# Nanobody mutations against a helix-turn-helix domain-containing protein

Target, a helix-turn-helix domain-containing protein: MYLTIEETAEYLSMPAAAVEKLVQQKKIRAIFDGEQYLIYKEQFKTHLEQMEKYKRLVEEVLNEPIPEDRDIKDED

Starting nanobody (the binder), numbered sequentially: QVQLQESGGGLVQPGGSLRLSCAASGSLSDYNSVGWYRQAPGKQRELVAAIDDGGDTLYADSVKGRFTISRDNAKNTVYLQMNSLKPEDTAVYYCTATLGAKGKQYWGQGTQVTVSS

Structure prediction before any mutation:
């Protein structure tokens, strides 16, 4: 299913100008049909699911106290 | 300036196949999308197929299931495999590349495809 830039902005809950910038930067893939860009919706579905999964996993790790030894001068 | 050069056109019988090639100057990864348009005598130019940098494709309804667009980034080349050709596919086929938020298009010179007995 292909979305216009305006439809993509609504789908992603972001301003249309931001979607346009991401298309210009090639961070969102789009196909020009001769009148406007069309954006394949499925590129977001898999990416969003993976990002949410990793975000949850990272949050779980960060909520544990990190016993990372900071480089502290040993004499002091 | 982008330079696009089409090849592979010709005369073919109905039901036959052709593969069009489009060689681009510079990297195909610099463009938002690359594709093929066609213009038959007395008709407006129309989109046939397009492909983006990630391999997602768009086809005109009239060619779905018969035509396949693909790209080879190493060769900076996009292809249009045309199967089950019909007389109504007769047209000049143009390679295009599209860049930027406003969709500026760059065009090749075109290659003639003729499907006739």
């Amino acid at each position: 299913m292909y979305l216009t830039i305006e439809e993509t902005a609504e789908y992603l809950s972001m301003p249309a100008a931001a979607v346009e910038k991401l298309v210009q930067q090639k961070k969102i893939r789009a196909i020009f049909d001769g009148e406007q860009y069309l954006i394949y919706k499925e590129q977001f579905k898999t990416h969003l699911e993976q990002m949410e999964k990793y975000k949850r996993l990272v949050e779980e790790v960060l909520n544990e106290p990190i016993p990372e030894d900071r480089d502290i001068k040993d004499e002091d | 300036q982008v330079q696009l050069q089409e090849s592979g056109g010709g005369l073919v019988q109905p039901g036959g196949s052709l593969r069009l090639s489009c060689a681009a100057s510079g990297s195909l990864s610099d463009y938002n999308s690359v594709g093929w348009y066609r213009q038959a005598p007395g008709k407006q130019r129309e989109l046939v197929a397009a492909i983006d940098d990630g391999g997602d494709t768009l086809y005109a309804d009239s060619v779905k299931g018969r035509f396949t667009i693909s790209r080879d980034n190493a060769k900076n080349t996009v292809y249009l495999q045309m199967n089950s050709l019909k007389p109504e596919d007769t047209a000049v086929y143009y390679c295009t590349a599209t860049l930027g938020a406003k969709g500026k298009q760059y065009w090749g010179q075109g290659t003639q495809v003729t499907v006739s007995s």

All structures and outcomes here are predictions from a structural model, unverified by experiment.

## S33D/D56V

This pair is predicted to be highly advantageous and becomes the baseline. The starting binder has no reliable pose, whereas this candidate settles onto the target. Asp33 in CDR1 packs against target Ile31 and hydrogen-bonds to the backbone of target Phe32. Val56 in CDR2 rests against target Tyr2 and Tyr40, rings that plausibly suit a hydrophobic side chain better than a carboxylate. Either mutation, or both, could drive the gain.

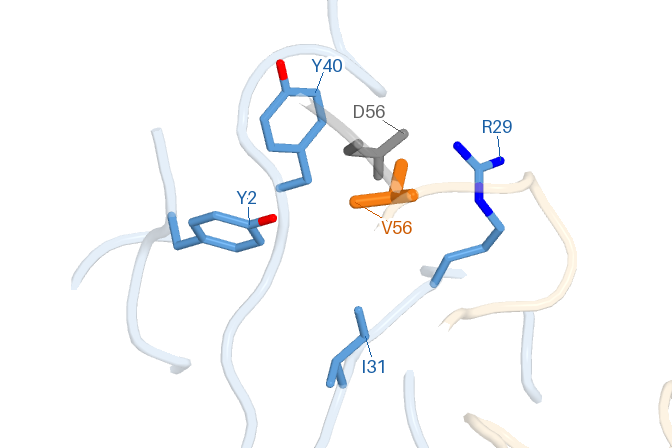
D56V with target Tyr2, Arg29, Ile31 and Tyr40, showing the old side chain in gray, the new in orange and the target in blue. Throughout, dashed lines are the polar contacts of just the one model drawn; the discussion ignores those that don't recur across predictions.

## L58I/L99I

The modelled interaction gets much weaker, and the pose becomes uncertain. In the baseline, CDR2 Leu58 packs against target Tyr2 and Ile31, while CDR3 Leu99 only grazes target Lys26 and Tyr37. Isoleucine is similarly hydrophobic but branches nearer the backbone, so shape may be the problem at either site.

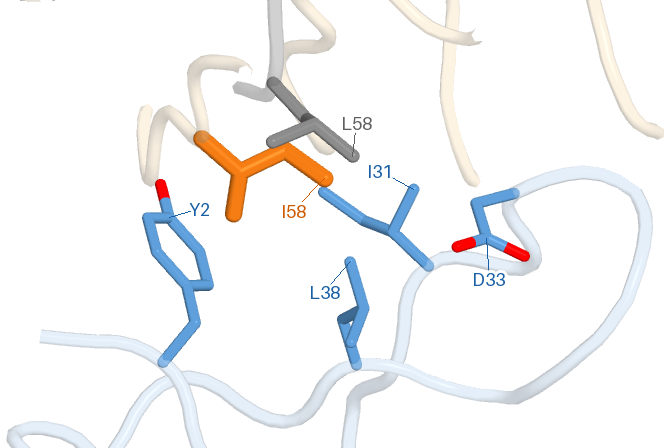
L58I with target Tyr2, Ile31, Asp33 and Leu38.

## D53N

D53N is predicted to be advantageous and joins the baseline. Asp53 in CDR2 lightly touches target Lys26 and Arg29; Asn53 brushes only the arginine, and binder Ser29 loses a backbone hydrogen bond to the lysine. These contacts do not explain the gain, which comes despite removing a negative charge near two positive ones.

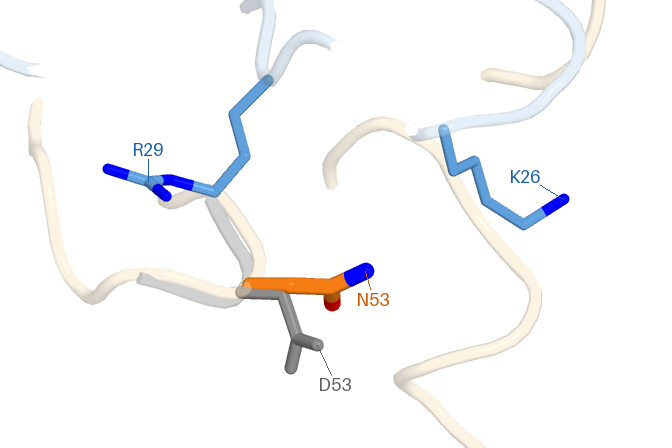
D53N with target Lys26 and Arg29.

## A101R

Arginine here is predicted to be severely damaging, leaving no dependable pose. Ala101 in CDR3 packs against Gln24 on a target helix, and a long, charged side chain may not fit where that methyl group sits.

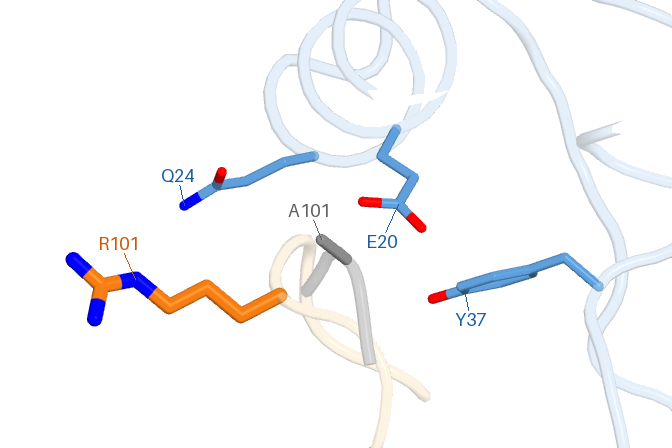
A101R overlaid on the baseline pose, with target Glu20, Gln24 and Tyr37.

## D30S/D33S

With these CDR1 mutations, the modelled interaction weakens sharply. Ser33 keeps the aspartate's contacts with target Ile31 and Phe32, and Ser30 turns a faint contact with target Lys26 into a backbone hydrogen bond. The contacts therefore leave the loss unexplained, although removing two negative charges near target Lys26 and Arg29 could matter.

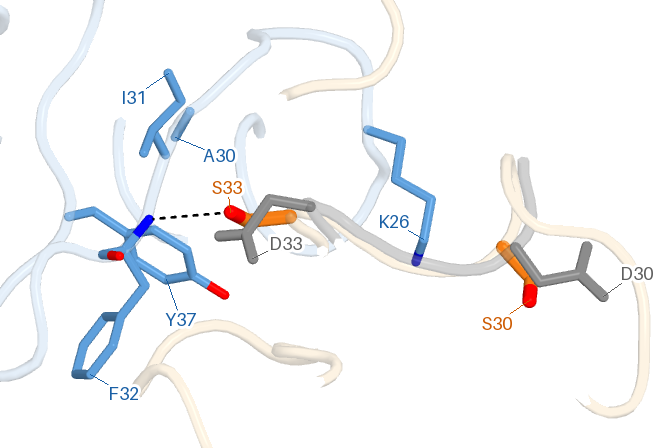
D30S/D33S with target Lys26, Ala30, Ile31, Phe32 and Tyr37.

## G103E/Q105E

This CDR3 pair is predicted to be very damaging, and the candidate has no clear pose. Baseline Gly103 skims target Phe32 and Tyr37, and Gln105 packs against that phenylalanine. Two carboxylates may be poor neighbours for these rings, and one also adds bulk in place of glycine.

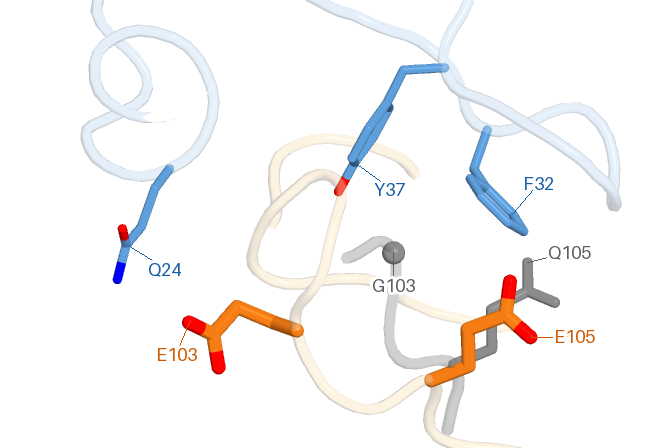
G103E/Q105E overlaid on the baseline pose, with target Gln24, Phe32 and Tyr37.

## N32L

The modelled interaction gets weaker with N32L. Asn32 in CDR1 hydrogen-bonds to the backbone of target Val23 and to target Tyr37, against which it also packs. Leu32 packs against target Val23, Ala30 and Tyr37 but makes neither bond.

Elsewhere, binder Ala50 replaces Asp52 against target Ile31. Binder Lys102 and Gly103 gain backbone hydrogen bonds to target Tyr37, while binder Thr98 loses its packing there. The new contacts apparently fail to repay the lost ones, and the baseline keeps asparagine.

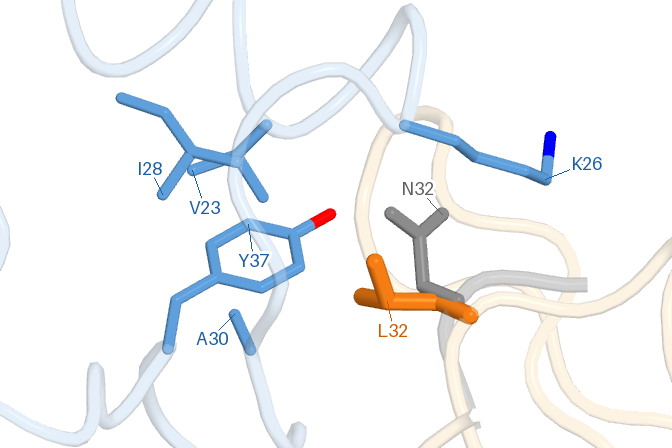
N32L with target Val23, Lys26, Ile28, Ala30 and Tyr37.

## T57F/G103M

A strongly damaging effect is predicted, with no settled pose. CDR2 Thr57 makes a backbone hydrogen bond to target Tyr2, and CDR3 Gly103 lies close to target Phe32 and Tyr37. Either large replacement could crowd its surroundings.

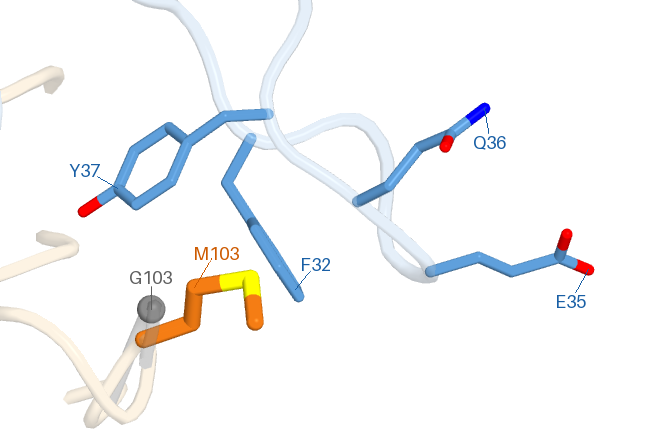
G103M overlaid on the baseline pose, with target Phe32, Glu35, Gln36 and Tyr37.

## D52N/G100S

Together these make the modelled interaction far weaker and the pose unreliable. CDR2 Asp52 packs against target Arg29 and Ile31 and forms a salt bridge with the arginine, which neutral asparagine cannot do. CDR3 Gly100 has a backbone hydrogen bond to target Tyr37. Losing the salt bridge is a plausible cause, but serine may contribute.

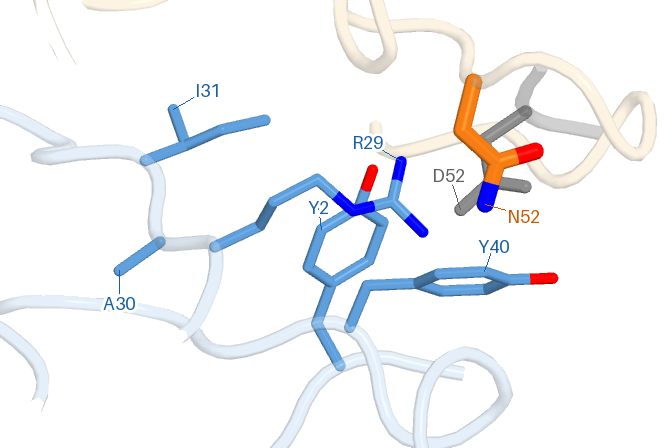
D52N with target Tyr2, Arg29, Ala30, Ile31 and Tyr40.

## N53D/L99Y

This candidate is predicted to be damaging. Asp53 regains its light contact with target Lys26, and binder Ser29 recovers its backbone hydrogen bond there. Tyr99 just brushes target Tyr37, losing leucine's faint contact with the lysine. The result agrees with the earlier preference for Asn53, leaving the tyrosine's own effect unclear.

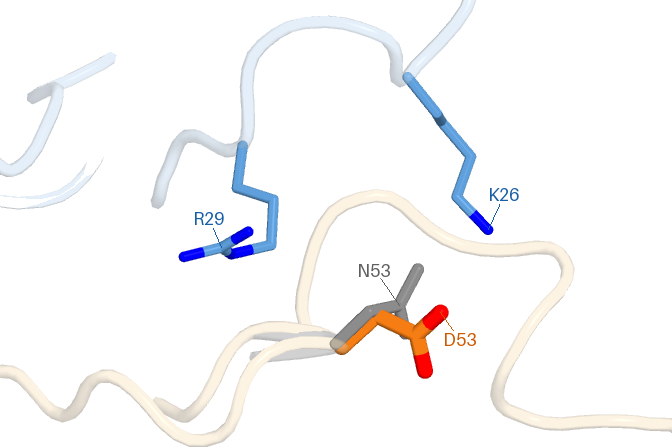
N53D with target Lys26 and Arg29.

## G103N

On its own, G103N makes the modelled interaction much weaker. Asn103 packs against target Phe32 and Tyr37, which glycine only skims, so the added contact brings no benefit. A side chain this large may strain CDR3, or its amide may be poorly accommodated beside the rings.

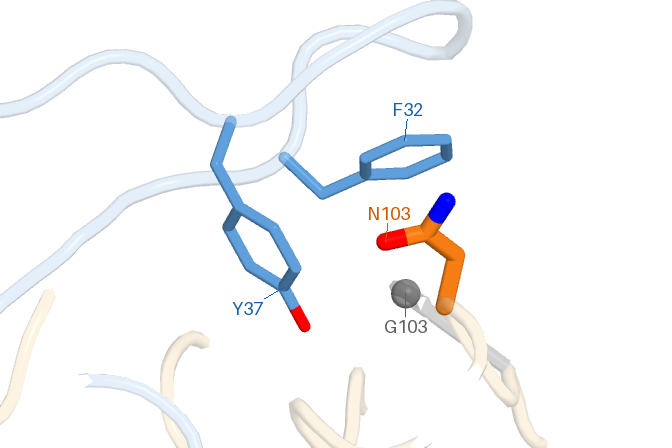
G103N with target Phe32 and Tyr37.

## G100A/G103S

The modelled interaction gets stronger, and both CDR3 mutations enter the baseline. Ala100 packs against target Gln24 and Tyr37 in place of glycine's backbone hydrogen bond to the tyrosine. Ser103, unlike glycine, has no persistent target contact. Binder Leu58 gains packing with target Leu38, while binder Asn32 loses its hydrogen bond and packing with target Tyr37.

The new methyl group may fill a small gap, and replacing two glycines may steady the loop, but neither mutation can be credited alone.

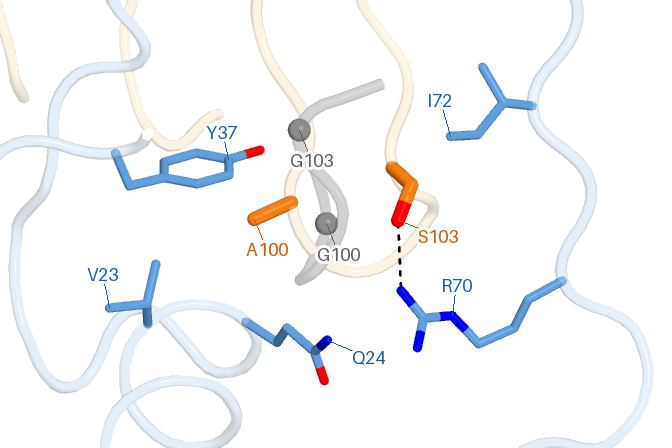
G100A/G103S with the previous binder overlaid on the new pose, beside target Val23, Gln24, Tyr37, Arg70 and Ile72.

## G54W/T57I

These CDR2 mutations are predicted to be highly damaging, leaving the pose in doubt. Gly54 grazes target Arg29, and Thr57 holds target Tyr2 through a backbone hydrogen bond. Tryptophan may distort a loop that needs glycine's flexibility, or isoleucine may disturb the backbone behind that bond.

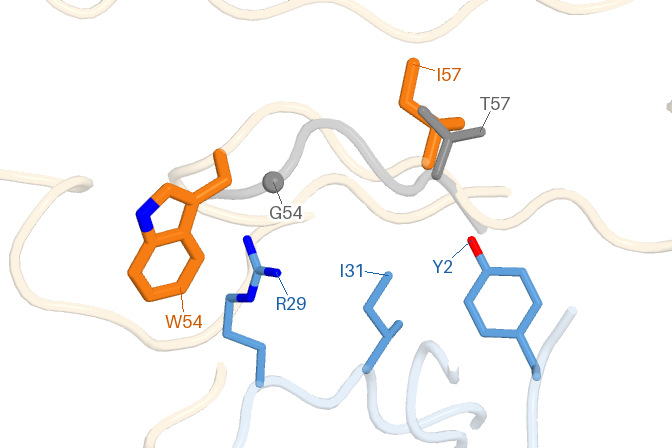
G54W/T57I with target Tyr2, Arg29 and Ile31.

## Y31D/D33F

The modelled interaction becomes far weaker, with no convincing pose. In CDR1, Tyr31 has only marginal contact with target Lys26, whereas Asp33 packs against target Ile31 and hydrogen-bonds to the target Phe32 backbone. Phenylalanine adds bulk and lacks a hydrogen-bonding side chain, though losing the binder's tyrosine could also matter.

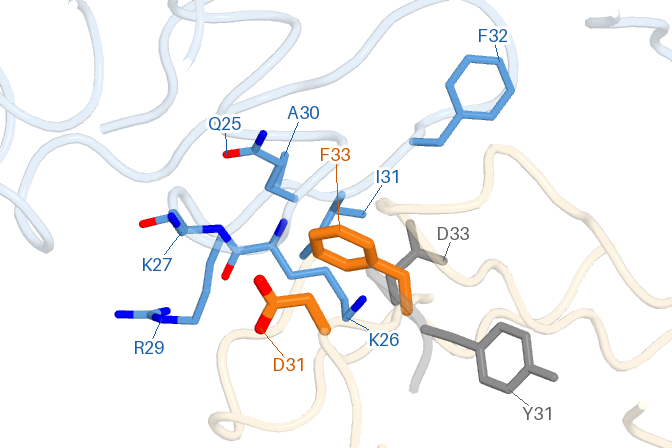
Y31D/D33F overlaid on the baseline pose, with target Lys26, Arg29, Ile31 and Phe32.

## L58A

Shortening this side chain is predicted to be severely damaging, and no stable pose emerges. Baseline Leu58 packs against target Tyr2, Ile31, Asp33 and Leu38. Alanine probably cannot span this largely hydrophobic patch, which suggests that the leucine is an anchor.

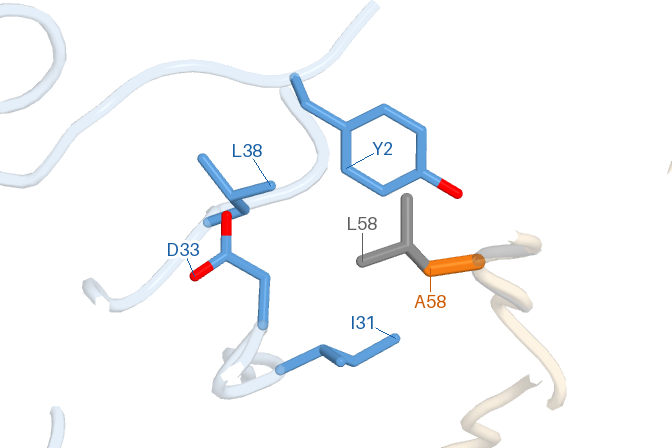
L58A overlaid on the baseline pose, with target Tyr2, Ile31, Asp33 and Leu38.

## D33E

D33E greatly weakens the modelled interaction and unsettles the pose. Glutamate keeps the charge of binder Asp33 but adds a methylene, so the fit against target Ile31 and the target Phe32 backbone appears to depend on length.

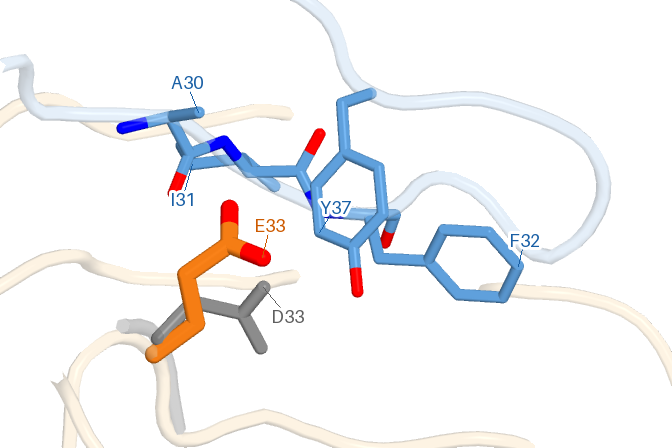
D33E overlaid on the baseline pose, with target Ala30, Ile31, Phe32 and Tyr37.

## T57V/T98V

The two valines are predicted to be very damaging, and the pose is again uncertain. CDR2 Thr57 makes the backbone hydrogen bond to target Tyr2, and CDR3 Thr98 packs against target Phe32 and Tyr37. Valine keeps threonine's shape, so one or both hydroxyls may matter, though these contacts do not show how.

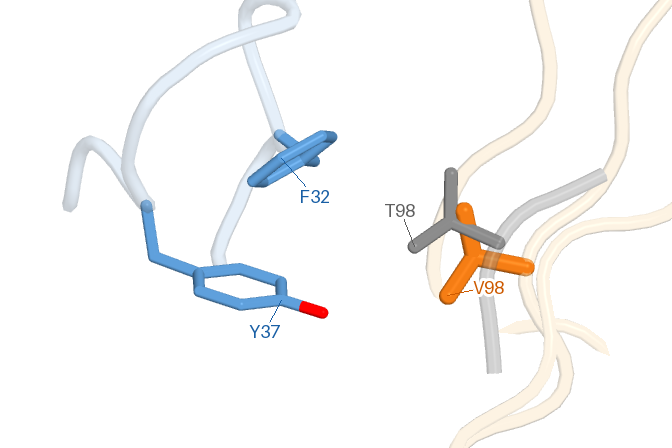
T98V overlaid on the baseline pose, with target Phe32 and Tyr37.

## D30N

With D30N the modelled interaction gets weaker, so the baseline stands. Both residues make only glancing contact with target Lys26. Aspartate may offer a longer-range attraction to that lysine, which would also fit the D30S/D33S result.

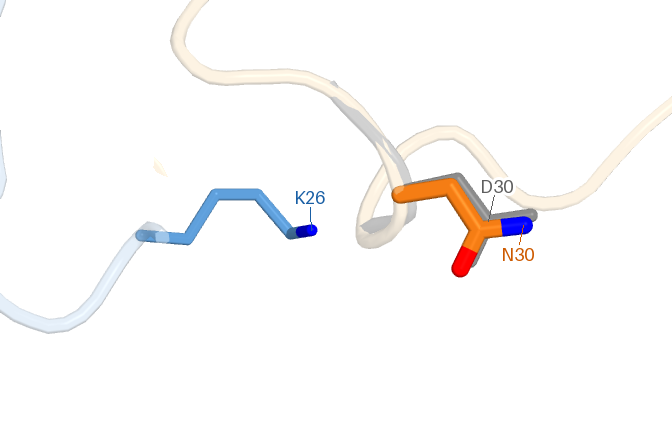
D30N with target Lys26.

## The final design

The best candidate carries S33D/D53N/D56V/G100A/G103S and is predicted to bind far more strongly than the starting nanobody, with a well-defined interface.

Final sequence: QVQLQESGGGLVQPGGSLRLSCAASGSLSDYNDVGWYRQAPGKQRELVAAIDNGGVTLYADSVKGRFTISRDNAKNTVYLQMNSLKPEDTAVYYCTATLAAKSKQYWGQGTQVTVSS

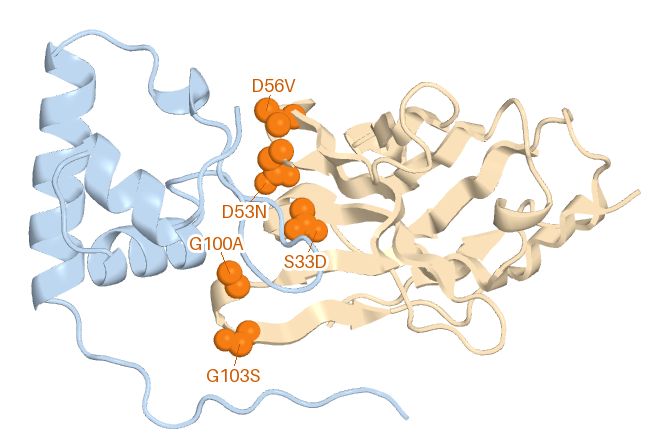
The final complex, with the target in pale blue, the binder in pale orange and side chains that differ from the start as orange spheres.

## What this target wants

The predictions favor hydrophobic CDR2 side chains: binder Leu58 across target Tyr2, Ile31 and Leu38, and Val56 against target Tyr2 and Tyr40. Alongside them, binder Thr57 makes a backbone hydrogen bond to target Tyr2, and Asp52 supplies the charge for a salt bridge with target Arg29. Nearby binder position 53 does better with neutral asparagine.

In CDR1, they favor short polar residues, with Asn32 and Asp33 hydrogen-bonding to the target backbone at Val23 and Phe32, and an acidic Asp30 near target Lys26. In CDR3, small Ala100 and Ala101 sit against target Gln24, while Thr98 and Gln105 pack against target Phe32. The binder framework adds Tyr37 against target Gly34 and Leu47 against target Asp33.

Single mutations argue against shortening binder Leu58, lengthening Asp33, neutralizing Asp30, making Asn32 hydrophobic, or placing arginine at 101 or asparagine at 103. Preferences at binder positions 52, 56, 57, 98, 100 and 105 are less certain because they rest on paired mutations.